Biochemist: Our target is a VOC domain-containing protein, possibly just one domain of it: MRAKIALITVLTNKISKMKNFYTEVLGFTIKSETDGYIELVNEGVRFAICTRHIMADITDNHESFAEEHKGQAFELAFPCASAEDVKSTYHELVSKGAIPIKEPATMPWGQTTAFFADPEGNIHEIFAD

The starting binder is an antibody Fv: VH: QVQLVQSGAEVKKPGASVKVSCKASGYTFTDYIIHWVRQAPGQGLEWVGWIFPKLDITFYAQKFRGRVTMTRDTSISTAYMELSRLRSDDTAVYYCAREDDEGFYIVMAYWGRGTLVTVSS VL: QAVLTQPPSVSGAPGQRVTISCTGSSSYNEAGFIVHWYQQLPGTAPKLLIYGSDNRASGVPDRFSGSKSGTSASLAITGLQAEDEADYYCQSYNVSLNGFVFGGGTQLTVL

Where does it sit?

Structural biologist: Across target helices bearing Lys17 to Val25 and His91 to Lys96, a strand from Ile99 to Ile101, and loops carrying Lys14 and Glu120. Numbering is sequential along each chain. All structures and binding outcomes here are computed, not measured. The best design so far is our reference.

Biochemist: Heavy-chain Phe104 rests against target Asn20, Glu24, Val25 and Lys96. Would swapping in F104P improve our hit?

Structural biologist: Yes, a large predicted improvement, making it the reference. Proline keeps all but the Lys96 contact, and heavy-chain Lys54 gains a hydrogen bond to target Glu120's backbone. The compact ring may fit better and steady the loop.

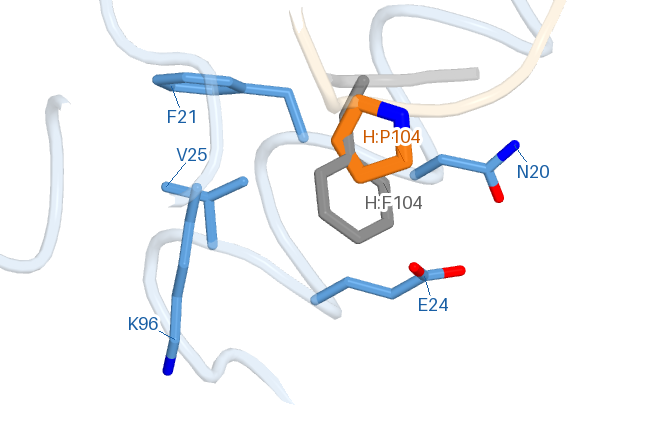
Heavy-chain F104P near target Asn20, Glu24 and Val25, with the old side chain gray, the new orange and target residues blue. Here and below, any dashes link polar atoms that lie close in one sampled model; the discussion ignores those that don't recur across predictions.

Biochemist: Light-chain Gly32 just grazes target Ser95. Is G32V an upgrade?

Structural biologist: Yes, a predicted upgrade, and we keep it. Valine reaches target His91, probably supplying packing that glycine cannot.

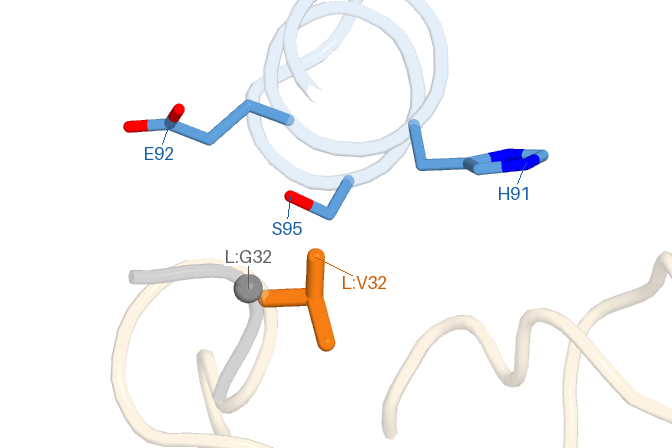
Light-chain G32V near target His91, Glu92 and Ser95.

Biochemist: Heavy-chain Pro104 contacts target Asn20, Glu24 and Val25. Does P104S cost us anything?

Structural biologist: Yes, predicted binding drops. Serine keeps Asn20 and hydrogen-bonds to target Lys96's backbone, which apparently cannot replace proline's packing or rigidity.

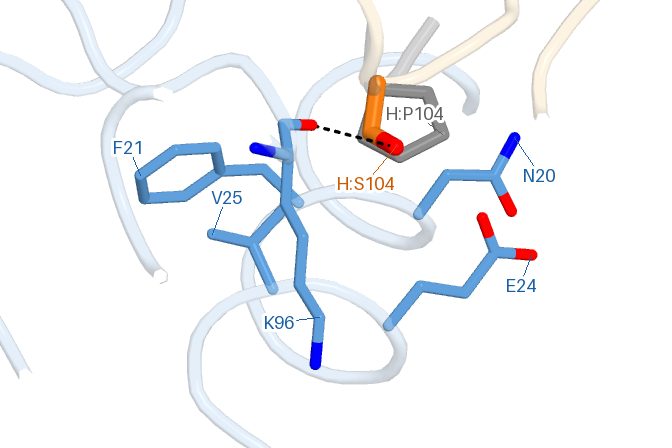
Heavy-chain P104S near target Asn20, Val25 and Lys96.

Biochemist: Heavy-chain Tyr105 lies against target Lys96. Is predicted binding lower or higher after Y105D?

Structural biologist: Lower. Aspartate only skims target Lys17, Lys96 and Gly97, and heavy-chain Asp100 loses its salt bridge to Lys17. A ring against lysine's long side chain seems more useful here than an opposite charge.

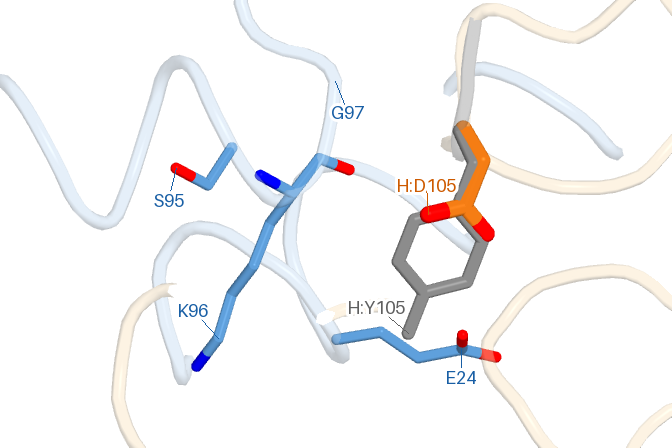
Heavy-chain Y105D near target Lys96 and Gly97.

Biochemist: Heavy-chain Asp100 makes that salt bridge and a backbone hydrogen bond to target Lys17. If built, would D100N beat the reference?

Structural biologist: Probably not; they are predicted to be even, so aspartate stays. Asparagine hardly meets Lys17, and heavy-chain Phe52 loses contact with target Glu120. The bridge appears dispensable, perhaps because heavy-chain Glu99 also pairs with Lys17.

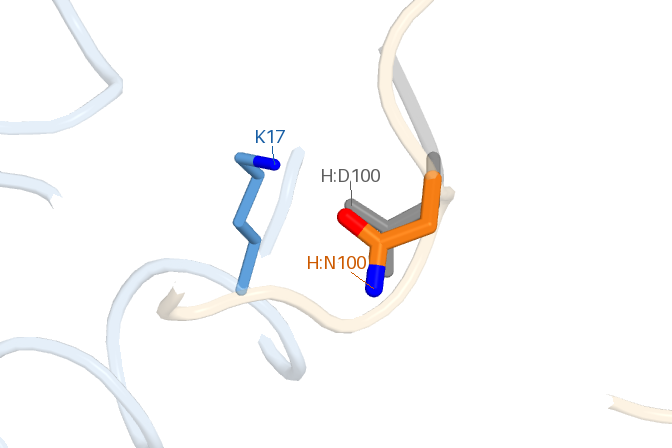
Heavy-chain D100N near target Lys17.

Biochemist: Heavy-chain Phe52 covers target Ile99, Glu120 and Gly121. Would you estimate that F52I strengthens, weakens or preserves binding?

Structural biologist: Weakens it greatly, by this prediction. Isoleucine retains only Ile99, suggesting that it takes a broad ring to span this patch.

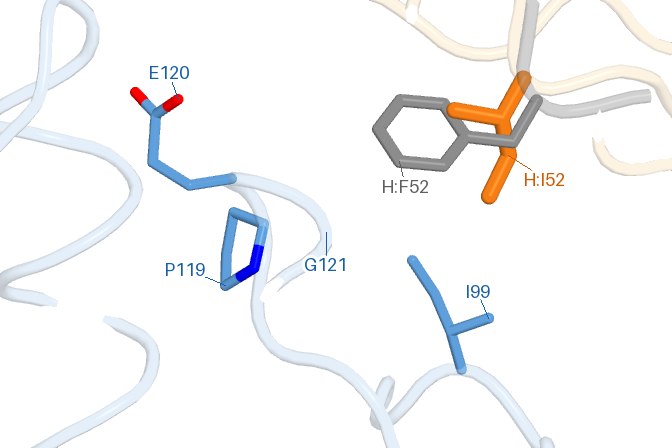
Heavy-chain F52I near target Ile99, Glu120 and Gly121.

Biochemist: Back to heavy-chain Pro104, against target Asn20, Glu24 and Val25. Would switching to P104Y improve our hit?

Structural biologist: No, a large predicted setback. Tyrosine keeps those contacts and adds target Phe21, so contacts alone don't explain it. Its bulk or freer backbone may disturb the loop.

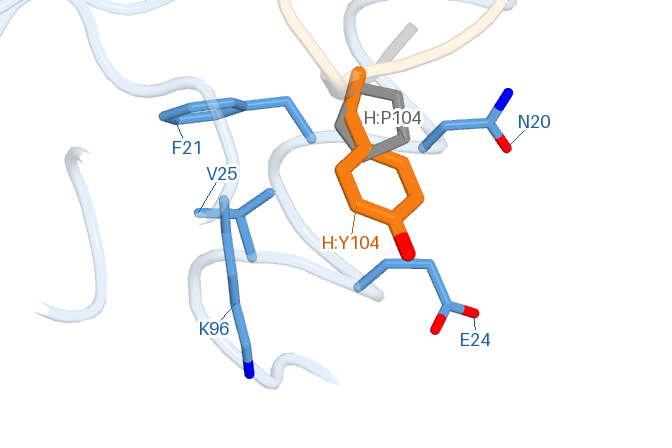
Heavy-chain P104Y near target Asn20, Phe21, Glu24 and Val25.

Biochemist: That proline touches an acidic target residue, Glu24. Is heavy-chain P104K an upgrade?

Structural biologist: No, a steep predicted downgrade. Lysine forms a salt bridge with Glu24 but leaves target Asn20 and Val25. Heavy-chain Asp31 and Asp100 also lose their bonds to target Lys14 and Lys17, respectively. One charge pair seemingly cannot repay that disruption.

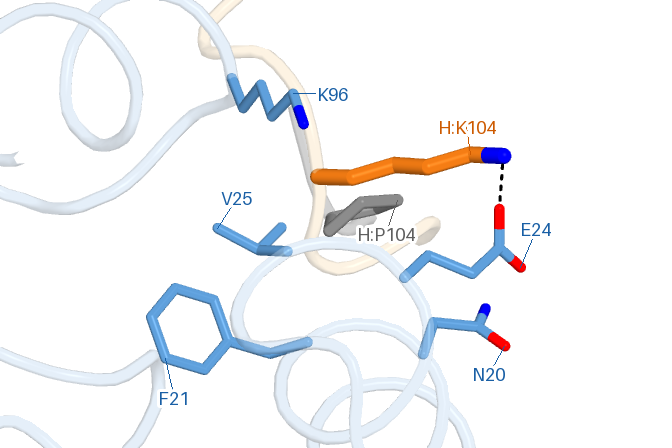
Heavy-chain P104K near target Asn20, Glu24 and Val25.

Biochemist: Heavy-chain Asp31 meets target Lys14 through packing and a backbone hydrogen bond, near the target's like-charged Glu68 and Glu120. Does D31E cost us anything?

Structural biologist: No, it gains predicted binding and becomes the reference. Glutamate keeps both Lys14 contacts, adds a salt bridge to it and escapes Glu68, though not Glu120. Its extra reach probably places the charge better, even as heavy-chain Phe52 slips off target Gly121.

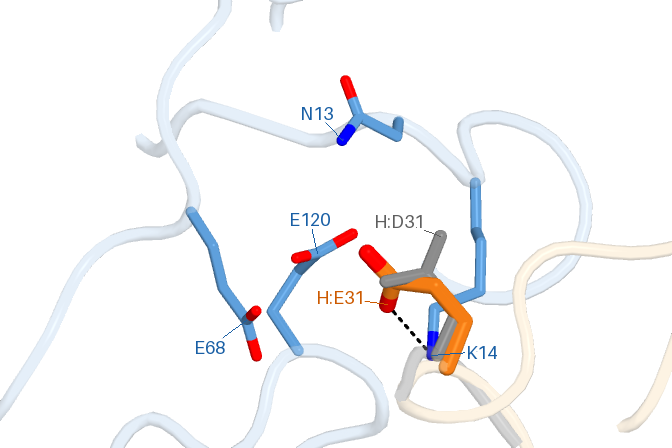
Heavy-chain D31E near target Lys14, Glu68 and Glu120.

Biochemist: Heavy-chain Ile57 sits against target Ile99 and Ile101. Is predicted binding lower or higher after I57R?

Structural biologist: Much lower. The variant cannot be placed reliably, so its contacts are unknown. A long, charged side chain plausibly suits this hydrophobic strand poorly.

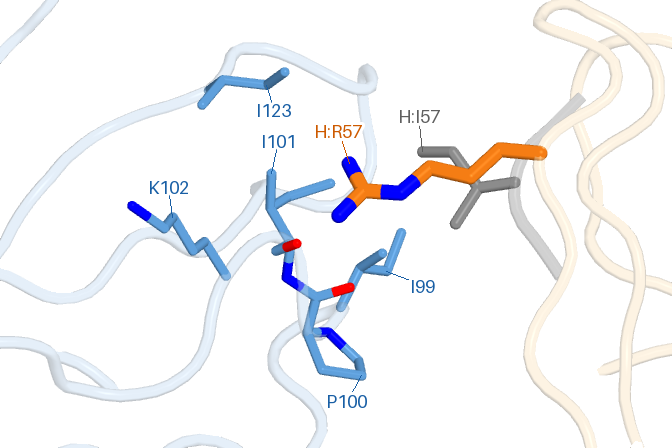
Heavy-chain I57R, overlaid on the reference's pose, near target Ile99, Pro100 and Ile101.

Biochemist: Heavy-chain Ile106 leans on target Gly97. If built, would I106P beat the reference?

Structural biologist: Probably not; it is predicted to fall far short. Proline still meets Gly97, while light-chain Asn98 loses its hydrogen bond to target Glu103. The local contacts explain little; proline may bend the loop unfavorably here.

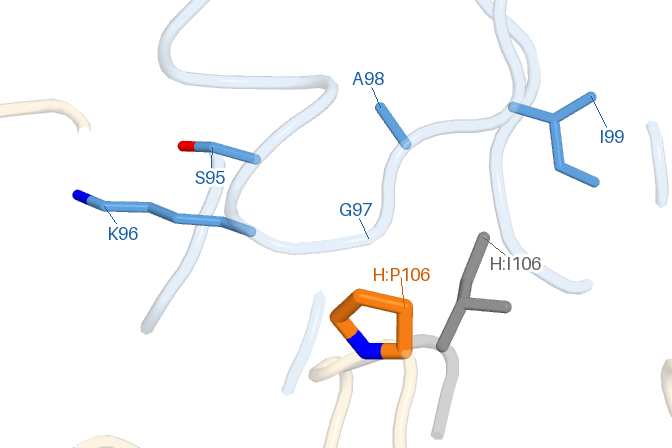
Heavy-chain I106P near target Gly97 and Ile99.

Biochemist: Heavy-chain Glu31 has its salt bridge to target Lys14. What is your estimate for E31I: stronger, weaker or preserved binding?

Structural biologist: Weaker, as modelled. Isoleucine keeps the packing and backbone hydrogen bond but cannot form the bridge. Although heavy-chain Glu99 now pairs with Lys14, a well-placed charge at 31 seems to matter.

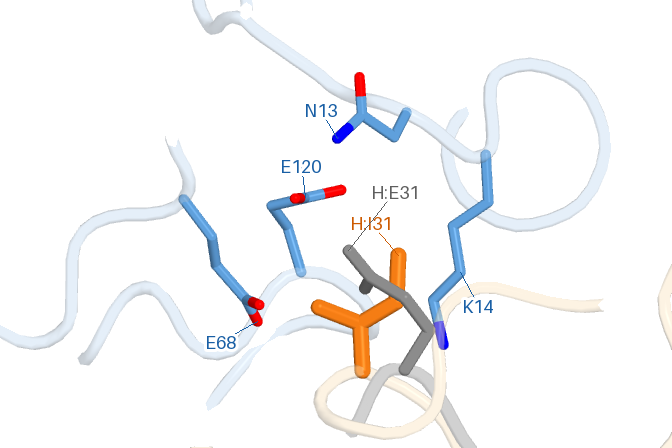
Heavy-chain E31I near target Lys14, Glu68 and Glu120.

Biochemist: Take heavy-chain Ile57 again, on target Ile99 and Ile101. Would adopting I57L improve our hit?

Structural biologist: No, it is predicted to be a lateral change, so isoleucine stays. Leucine only brushes target Ile99, Pro100 and Ile101, while heavy-chain Phe52 regains target Gly121. Hydrophobic character may count more than exact shape.

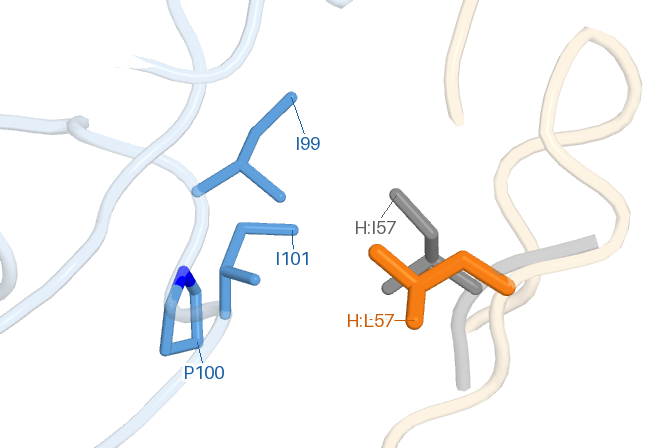
Heavy-chain I57L near target Ile99, Pro100 and Ile101.

Biochemist: Heavy-chain Pro104 still meets target Asn20, Glu24 and Val25. Is P104W an upgrade?

Structural biologist: No, a major predicted downgrade. Tryptophan touches the same residues, so contacts give no explanation. Like the other aromatics, it may be too bulky for the loop's preferred shape.

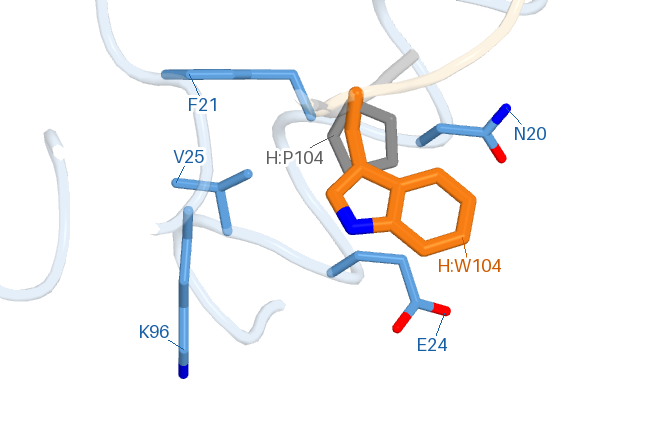
Heavy-chain P104W near target Asn20, Glu24 and Val25.

Biochemist: Starting from those same proline contacts, does heavy-chain P104T cost us anything?

Structural biologist: Yes, predicted binding falls. Threonine keeps target Asn20 and Val25, loses Glu24 and hydrogen-bonds to Lys96's backbone. As with serine, small size probably limits the damage without replacing proline's constraint.

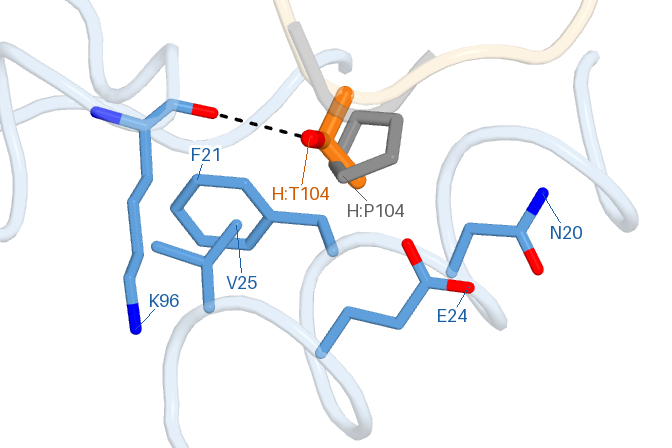
Heavy-chain P104T near target Asn20, Val25 and Lys96.

Biochemist: Heavy-chain Trp50 presses against target Ile99 and Pro100. Is predicted binding lower or higher after W50F?

Structural biologist: Neither; essentially the same, so tryptophan stays. Phenylalanine keeps both contacts, and light-chain Tyr93 gains a hydrogen bond to target His91. The smaller ring appears sufficient.

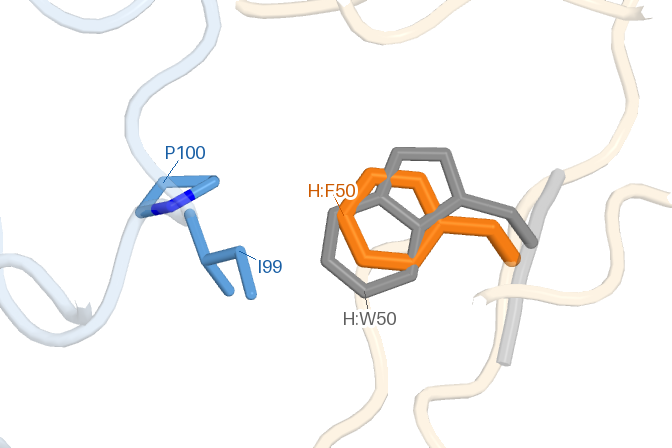
Heavy-chain W50F near target Ile99 and Pro100.

Biochemist: Which design comes out best overall?

Structural biologist: The one combining heavy-chain F104P and D31E with light-chain G32V, predicted to bind far better than the start: VH: QVQLVQSGAEVKKPGASVKVSCKASGYTFTEYIIHWVRQAPGQGLEWVGWIFPKLDITFYAQKFRGRVTMTRDTSISTAYMELSRLRSDDTAVYYCAREDDEGPYIVMAYWGRGTLVTVSS VL: QAVLTQPPSVSGAPGQRVTISCTGSSSYNEAVFIVHWYQQLPGTAPKLLIYGSDNRASGVPDRFSGSKSGTSASLAITGLQAEDEADYYCQSYNVSLNGFVFGGGTQLTVL

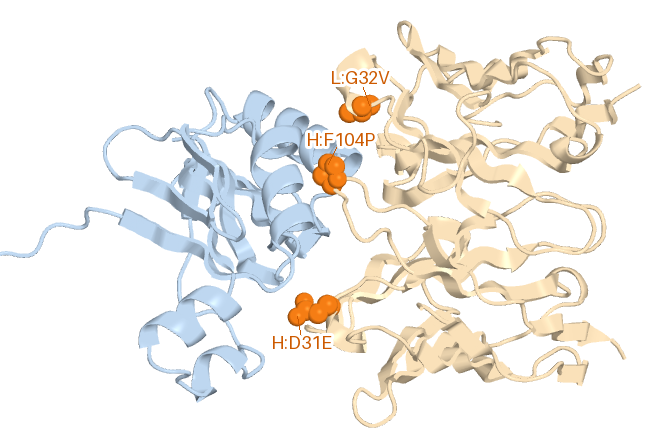
The final complex, with the target pale blue, the binder pale orange and the changed side chains as orange spheres.

Biochemist: So what does this target want from a binder?

Structural biologist: On the heavy chain, the predictions favor proline at 104 against the target's Asn20 to Val25 helix, and glutamate at 31 reaching target Lys14. They favor aromatic rings at heavy-chain 52, across target Ile99 and Glu120, and at 105, against target Lys96. Heavy-chain 50 and 57 suit hydrophobic side chains along the target's Ile99 strand, with some freedom of shape. At light-chain 32, valine is preferred to glycine.

They disfavor replacing heavy-chain Pro104, especially with anything large, and argue against heavy-chain isoleucine at 31 or 52, arginine at 57, aspartate at 105 and proline at 106. Proline and salt bridges are each favored only in particular places, so weigh any new contact against the packing and loop shape it might disturb.